Interviewer: The surface our binder covers is a patch of loops and short helices on a thioredoxin domain-containing protein. The binder is a helical minibinder of 94 residues.

The target sequence: MKYLVTAVMLMLFVSCKDSAKENTFKEVDFSQLEHVLNKQDNKTYVVNFWATWCAPCVKELPYFEKLNKDYKDKNVEVILVSLDFPKHFDTKLKTFVKENQLQSQLYALNDMDSNTWIPKVDKDWSGAIPATLIFNSKKRAFYEQPFEYNQLQDTLNQFLN

The starting binder: DMEELFQELHRLFEKLRELERGYKKGGDKERLKKEAKELLDEIIDFKELIKKLREEEKRTNNDPENISEYLYIEPHLDYMIGKARKLIEKLEAQ

Predicted starting complex, target first:
Amino acid sequence: MKYLVTAVMLMLFVSCKDSAKENTFKEVDFSQLEHVLNKQDNKTYVVNFWATWCAPCVKELPYFEKLNKDYKDKNVEVILVSLDFPKHFDTKLKTFVKENQLQSQLYALNDMDSNTWIPKVDKDWSGAIPATLIFNSKKRAFYEQPFEYNQLQDTLNQFLN
Amino acid sequence: DMEELFQELHRLFEKLRELERGYKKGGDKERLKKEAKELLDEIIDFKELIKKLREEEKRTNNDPENISEYLYIEPHLDYMIGKARKLIEKLEAQ
């Protein structure tokens, strides 16, 4: 009786392995990211450009995480594109993603030729972050602004109706 | 320090964004033109500072990671110079 209970408890401890719930980012150059930004399917994409050094970007990230969770069944996907330095990918960025439990699709853009790729995202983009691209098969718009959640929601809803 | 340089880069982007928004809203063209020229001078001066810091790093520590951080900033400043010059041209064409 005592050994059976002990064996069950030990088996439960072995079965409780660290689940890898940590999300990771995919390192891409702009040619790879461009394919993501031009997807032709039935989803609505909310693409947020941010960096760990950008205080207003960091402040709004919970709203994008909430949006991704709340609108998953409405065929919406949030994509977070970090503009952190490549040198900081394995340090600052990795730690930030883990500590903030970011669950949205993550890319880290490793392309130093910003003079070339910034206008390819949107011809009128000043280059300032935070910035958000929203698109689907019917509509595409670029928002060079921070968001509060209700504003983000209202903006996204223009793409769903 | 490098964090201060990134904050300055971000500040310059924000100023450019606000000037471009002012232009799109039909703001005061003479004020916008003056401010756009002042911003262009700020961006050029910051670019010269970044180049100087990169050359000093080469001459002293020559750390590849520090050099790459300066090289990352410079194309952003080139982009902003192009945008600011286009804005000035639009304001002068009025």
């Amino acid at each position: 009786m005592k050994y059976l209970v002990t064996a069950v408890m030990l088996m439960l401890f072995v079965s409780c392995k660290d689940s890898a719930k940590e999300n990771t980012f995919k390192e891409v150059d702009f040619s790879q990211l461009e394919h993501v930004l031009n997807k032709q399917d039935n989803k609505t994409y909310v693409v947020n450009f941010w960096a760990t050094w950008c205080a207003p970007c960091v402040k709004e990230l919970p709203y994008f995480e909430k949006l991704n969770k709340d609108y998953k069944d409405k065929n919406v996907e949030v994509i977070l594109v970090s503009l952190d330095f490549p040198k900081h990918f394995d340090t600052k960025l990795k730690t930030f993603v883990k500590e903030n439990q970011l669950q949205s699709q993550l890319y880290a853009l490793n392309d130093m030729d910003s003079n070339t790729w910034i206008p390819k995202v949107d011809k009128d983009w000043s280059g300032a972050i935070p910035a958000t691209l929203i698109f689907n098969s019917k509509k595409r718009a670029f928002y060079e602004q921070p968001f509060e959640y209700n504003q983000l929601q209202d903006t996204l809803n223009q793409f769903l109706n | 320090d490098m964090e201060e340089l990134f904050q300055e880069l971000h500040r310059l982007f924000e100023k450019l964004r606000e000037l471009e928004r002012g232009y799109k809203k039909g703001g005061d063209k003479e004020r916008l033109k003056k401010e756009a020229k002042e911003l262009l001078d700020e961006i050029i001066d910051f670019k010269e500072l970044i180049k100087k810091l990169r050359e000093e790093e080469k001459r002293t520590n020559n750390d590849p990671e520090n050099i790459s951080e300066y090289l990352y900033i410079e194309p952003h400043l080139d982009y902003m110079i192009g945008k600011a010059r286009k804005l000035i041209e639009k304001l002068e064409a009025q």

How do they meet?

Designer: Binder helix 1 lies across the target's Trp53, Phe85 and the loop from Ser126 to Ile129. Helix 3 covers target Phe85 to Lys87 and Met112 to Pro119. All the structures and outcomes we discuss are computed predictions, and real binding may differ.

Interviewer: With the edits H10F, F13I, P75D and H76F, does the binder become less sticky toward the target?

Designer: Yes, it is predicted to be far less sticky. Originally, binder His10 rests on target Trp53 and Ile129, Phe13 on target Ser126 to Ala128, and His76 hydrogen-bonds to target Ser114, while Pro75 makes little contact. The variant has no reliable placement, so I cannot single out an edit. The start remains our working design.

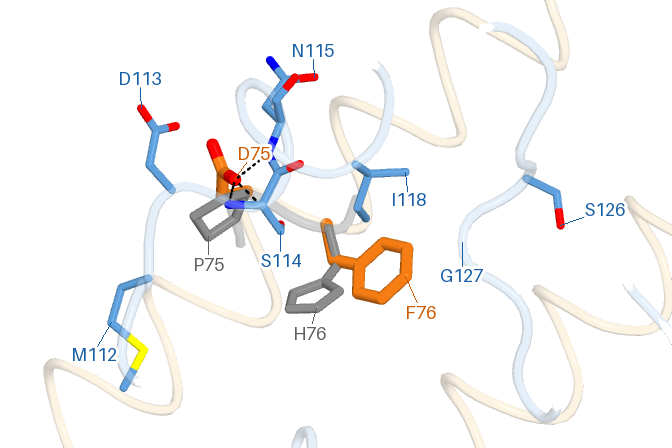
P75D and H76F near target Met112, Ser114 and Asn115, with old side chains gray, new ones orange and target residues blue. Dashes in these pictures mark polar contacts in a single prediction; the description keeps to bonds found in a majority of the models.

Interviewer: Tighter or looser binding after E3D, F13L, L16F and E65D?

Designer: Much looser, the prediction says, with no dependable bound arrangement. The edits shorten binder Glu3, which forms a salt bridge with target Lys92, and Glu65, which grazes target Lys87. They also reshape binder Phe13 and Leu16, both against target Ser126. Lost reach or poorer fit could be responsible.

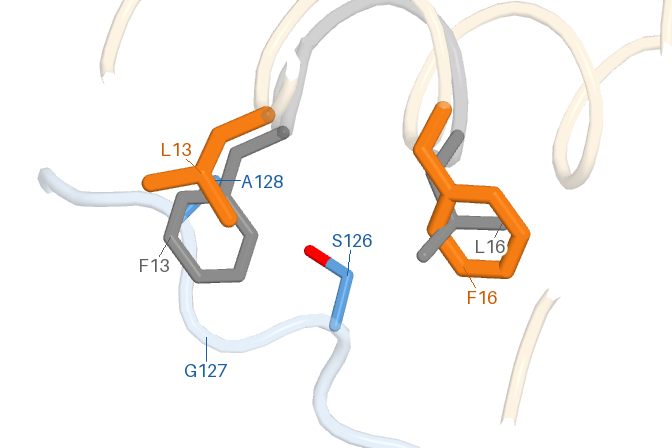
F13L and L16F beside target Ser126, Gly127 and Ala128.

Interviewer: Would the S68Y variant outcompete the working design?

Designer: Yes, by a wide predicted margin. Binder Ser68 only brushes target Met112, whereas tyrosine packs against it and hydrogen-bonds to target Asn110. The ring probably spans a gap that serine cannot, covering a greasy side chain while delivering its hydroxyl to a polar partner. Binder Phe6 also gains contact with target Trp53. S68Y is carried forward.

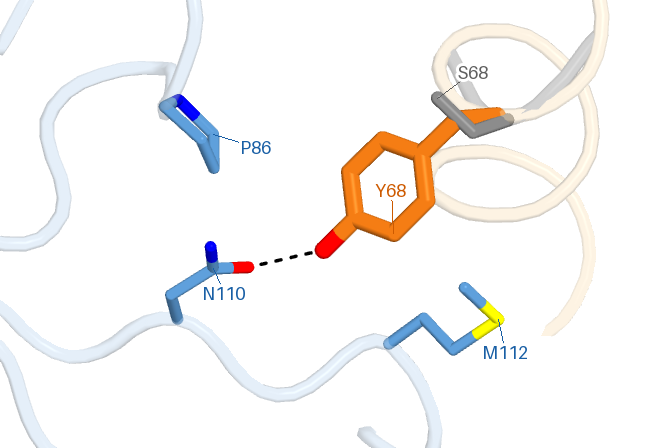
S68Y with target Pro86, Asn110 and Met112, the old binder overlaid on the new pose.

Interviewer: What would you expect from F13M?

Designer: Expect much weaker binding. Methionine still meets target Gly127 and Ala128 but loses Ser126, and binder Glu69 comes off target Phe85. A broad, rigid ring probably covers this loop of small residues better than a flexible chain does.

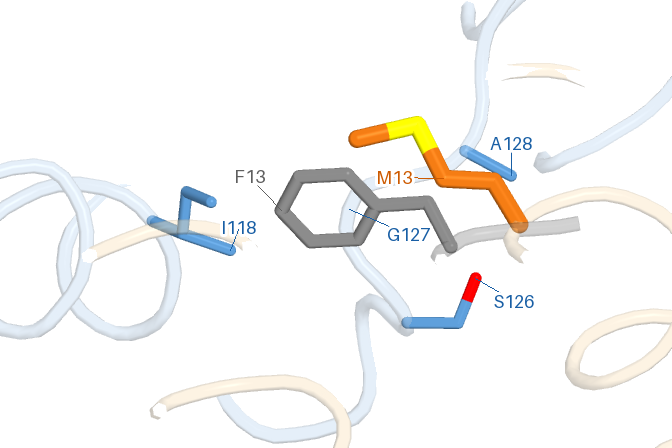
F13M against target Ser126 to Ala128.

Interviewer: Rank F13H against the working design: which binds more strongly?

Designer: The working design, by far, in the prediction. Histidine keeps contact with target Gly127 and Ala128 and trades packing on Ser126 for a hydrogen bond to its backbone. Elsewhere, binder Asn66 gains a hydrogen bond to target Lys87, but other contacts go, including binder Glu69's salt bridge. A smaller, polar ring seems a poor substitute, so Phe13 stays.

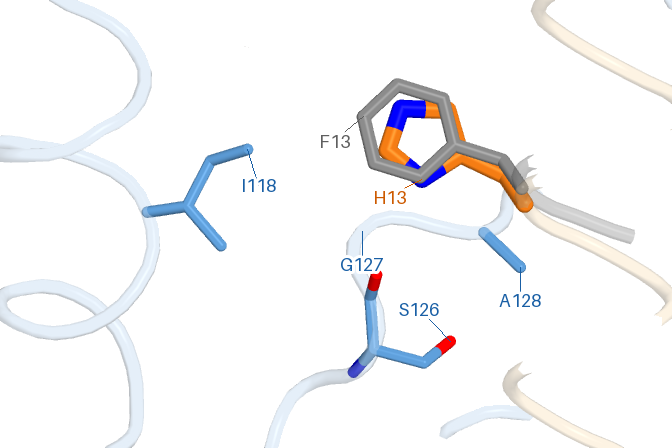
F13H beside target Ile118 and Ser126 to Ala128.

Interviewer: Do R17I, Y68S and H76Q make the binder less sticky?

Designer: Yes, far less, as modelled, and it sits differently. Binder residue 17 leaves target Ala128, Ile129 and Glu144 for Pro56. Binder residue 76 leaves target Ser114 for Trp53 and the Gly127 to Ile129 stretch. Serine at 68 loses the bond to target Asn110. Undoing the earlier gain probably hurts, though it is not isolated here.

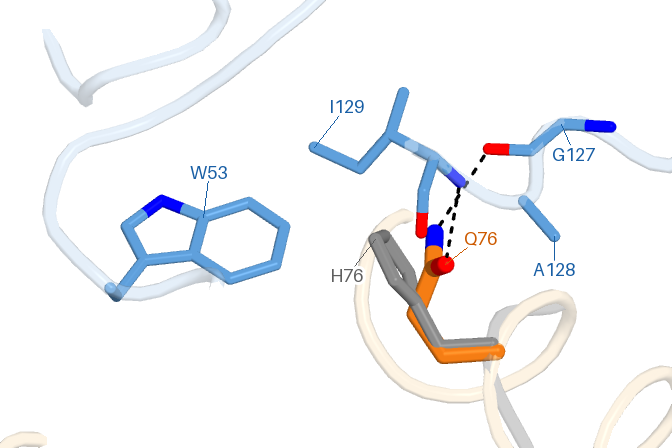
H76Q with target Trp53 and Gly127 to Ile129, the old binder overlaid on the new pose.

Interviewer: Tighter or looser after F6H, H10F, L71Q and H76I?

Designer: Predicted tighter, and all four are kept. Where binder His10 touches only target Trp53, Phe10 also covers Cys54 and Pro56, a nonpolar patch that should suit it. Binder His6 retains target Trp53 and Phe85 and adds His88. Binder Ile76 gives up the side-chain bond to target Ser114, keeps the backbone one, and reaches target Phe85. Binder residue 71 remains marginal. The credit belongs to the group.

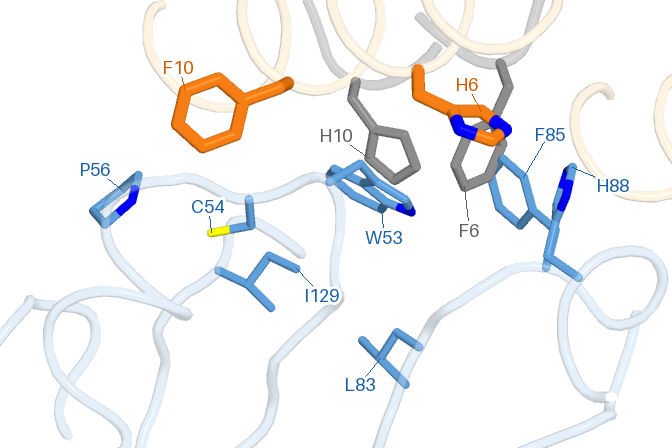
F6H and H10F among target Trp53, Cys54, Pro56, Phe85 and His88.

Interviewer: Would a variant with K34R, P64K and P75M outcompete this new working design?

Designer: No, it is expected to lose badly, and its position on the target is uncertain. Binder Lys34 and Pro64 have no lasting target contact, and Pro75 only skims target Met112, Ser114 and Asn115. The contacts don't explain this loss.

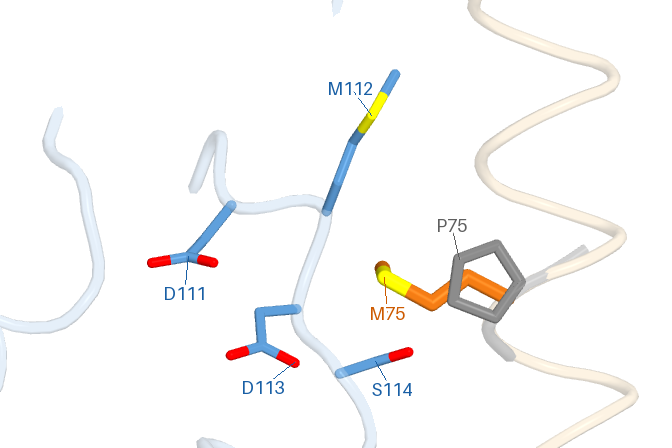
P75M near target Asp111 to Ser114, the variant overlaid on the earlier pose.

Interviewer: What should I expect from F10M, E20T, N66Q and Y68L?

Designer: Expect weaker binding. Binder Met10 and Gln66 keep their predecessors' partners, and Thr20 loses only a faint touch. Leu68, however, lets go of target Pro86 and Asn110 and scarcely reaches Met112. That is a plausible cause, even though binder Tyr72 picks up a bond to target Asn110.

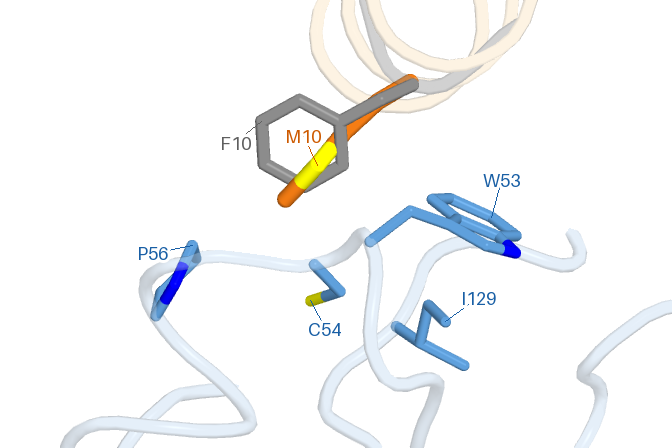
F10M beside target Trp53, Cys54 and Pro56.

Interviewer: How does the combination H6F, F13I, E69L and K83L rank against the working design?

Designer: Far below it in predicted binding, with no trustworthy placement. Binder His6 and Glu69 normally contact target Phe85 and His88, and Lys83 lies lightly along target Lys123 to Ser126. Replacing binder Phe13 on its loop is suspect, given the single edits there, but the others may contribute.

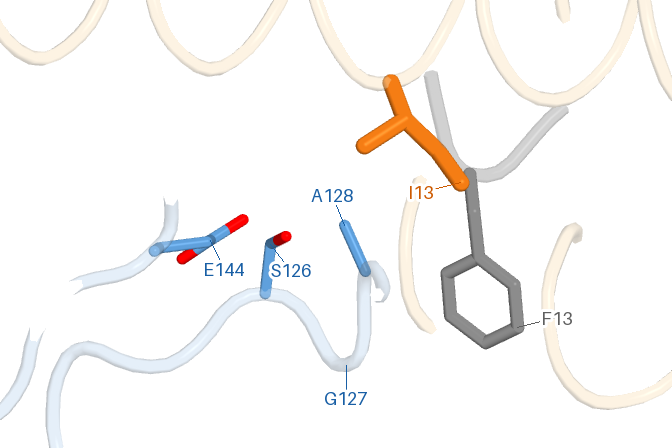
F13I near target Ser126 to Ala128 and Glu144.

Interviewer: Is the binder less sticky with F10W, R17I, Q71L and I73L?

Designer: Yes, much less, by prediction, and no convincing complex emerges. Tryptophan may be too bulky for the target's Trp53 patch. The edits also replace binder Arg17, against target Ala128 and Glu144, and binder Ile73, against target Phe85, so the cause stays open.

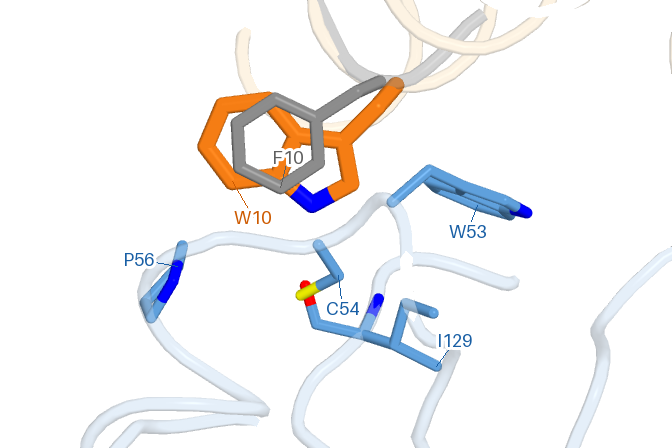
F10W near target Trp53, Cys54 and Pro56, the variant overlaid on the earlier pose.

Interviewer: Tighter or looser after R17M alone?

Designer: Far looser, as computed, without a well-defined pose. Binder Arg17 lies against target Ala128 and Glu144. Methionine offers a long chain but lacks the broad, positively charged tip, which plausibly suits the acidic glutamate. The arginine stays.

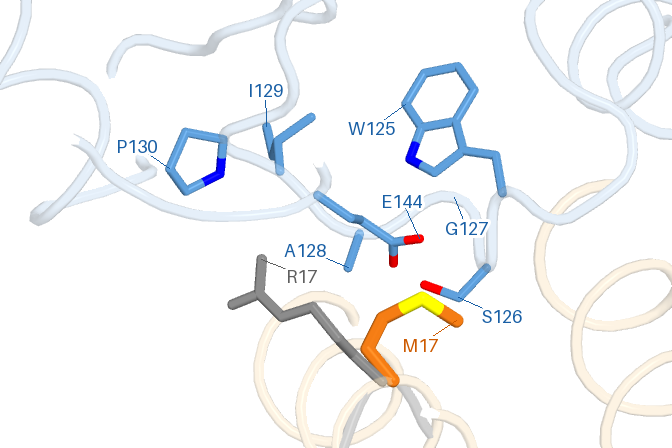
R17M near target Ala128, Ile129 and Glu144, the variant overlaid on the earlier pose.

Interviewer: Would R85K outcompete the working design?

Designer: Plausibly not; the predictions look evenly matched. Neither side chain at binder position 85 holds on to the target, and the charge is conserved. Binder Gln71 gains packing while Tyr79 loses a backbone hydrogen bond. The edit is not kept.

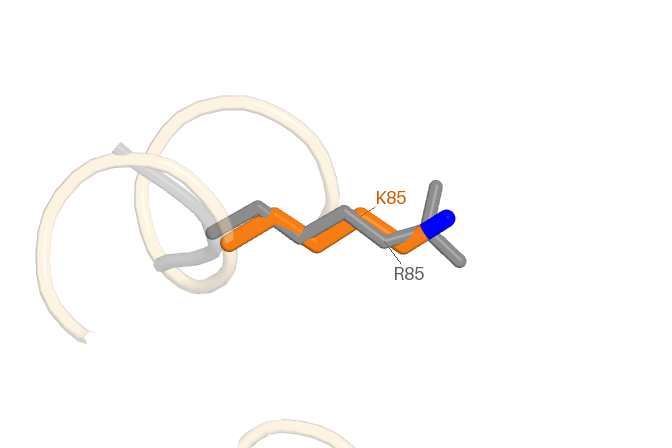
R85K, with no target residue close enough to draw.

Interviewer: What would you expect with H6Q, Q7V, F10Y and N66E?

Designer: Expect much weaker binding. Binder Gln6 hydrogen-bonds to target Trp53 and His88, and Glu66 turns a hydrogen bond with target Lys87 into a salt bridge. But binder Val7 loses glutamine's bond to the target's Trp53 backbone, and Tyr10 exchanges target Pro56 for Ile129. The new polar contacts apparently cannot make up for what is lost.

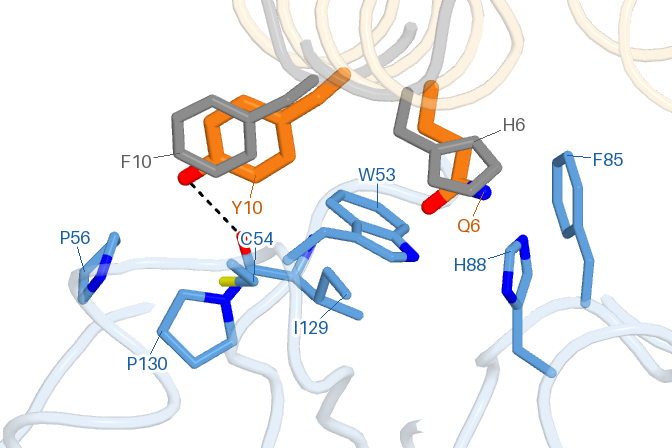
F10Y and H6Q among target Trp53, Pro56, His88 and Ile129.

Interviewer: Rank the variant with E20I, P75M and D78E against the working design.

Designer: The variant is predicted to bind more strongly, and becomes the working design. Binder Ile20 settles on target Ser126, and binder Met75 on target Met112, where the old residues hardly reach. Binder residue 78 still only grazes target Asn115. Added nonpolar packing is the likely benefit, though no edit is isolated, and P75M also appears in an earlier losing combination.

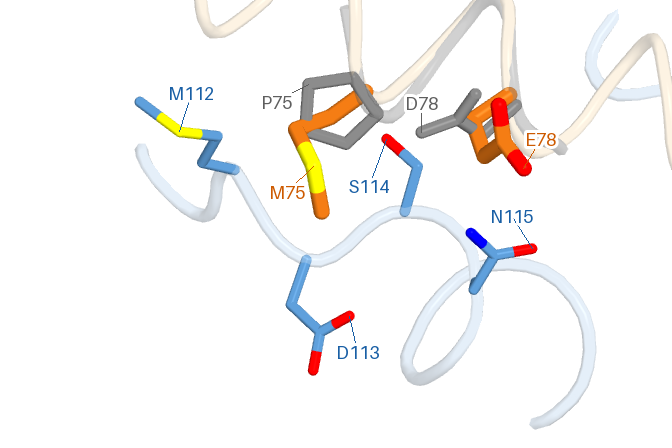
P75M and D78E beside target Met112 to Asn115.

Interviewer: Does E65D make the binder less sticky?

Designer: No, it is modelled as about equally sticky. Both acids rest against target Lys87, so the shorter chain seems tolerated. Binder Glu65 stays.

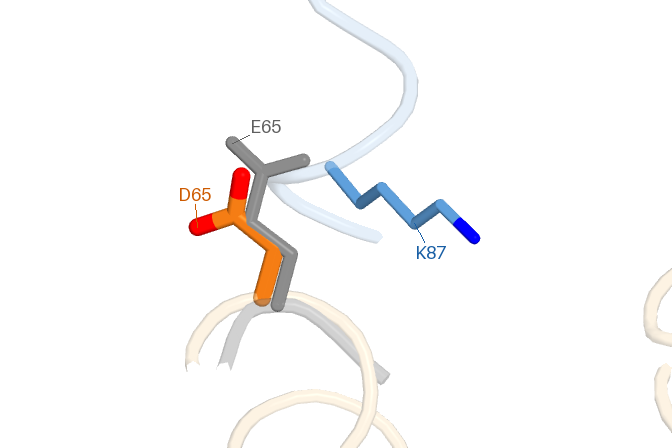
E65D beside target Lys87.

Interviewer: Tighter or looser after R17W, K24H, N66S and I76Q?

Designer: Neither, really, in the prediction, although the binder shifts. Its residue 17 moves from target Ala128 and Glu144 to Pro56 and Pro146, good partners for an aromatic ring. Binder His24 loses lysine's salt bridge to target Asp124, Ser66 keeps the bond to target Lys87, and Gln76 trades target Phe85 for Trp53, Ala128 and Ile129. Gains and losses may cancel, and the working design stands.

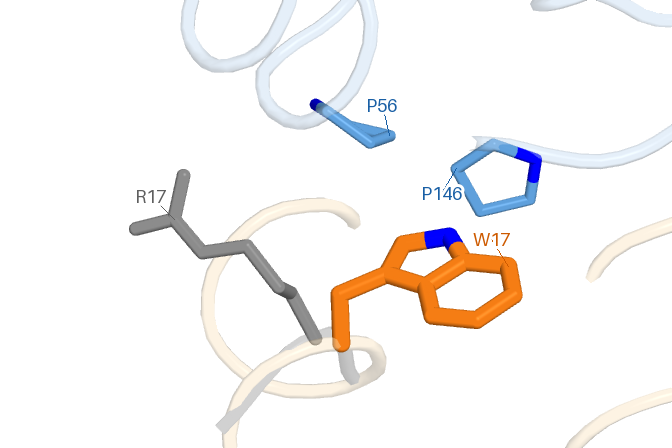
R17W with target Pro56 and Pro146, the old binder overlaid on the new pose.

Interviewer: Which design comes out best overall?

Designer: The one carrying F6H, H10F, E20I, S68Y, L71Q, P75M, H76I and D78E. It has a confidently modelled interface and far stronger predicted binding than the start.

Its sequence: DMEELHQELFRLFEKLRELIRGYKKGGDKERLKKEAKELLDEIIDFKELIKKLREEEKRTNNDPENIYEYQYIEMILEYMIGKARKLIEKLEAQ

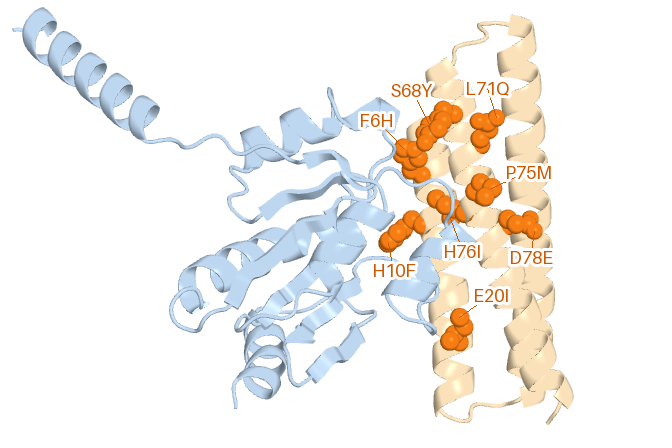
The final complex, with the target pale blue, the binder pale orange and side chains that differ from the start as orange spheres.

Interviewer: So what does this target want from a binder?

Designer: On helix 1, the predictions favor phenylalanine at 13 against the target's Ser126 to Ala128 loop, and arginine at 17 beside target Glu144. On helix 3, they favor tyrosine at 68, reaching target Met112 and Asn110. Single edits support those choices.

Grouped edits suggest histidine at 6 near target His88, phenylalanine at 10 over target Trp53 to Pro56, and nonpolar side chains at 20, 75 and 76, against target Ser126, Met112 and Phe85 respectively. Binder Tyr72 and Tyr79 also pack broadly and hydrogen-bond to the target backbone, though no variant tests them.

The predictions argue against smaller or more polar replacements for binder Phe13, methionine at 17, and giving up the ring at 68. Nor do they reward an extra hydrogen bond or salt bridge reliably when existing packing is lost along with it.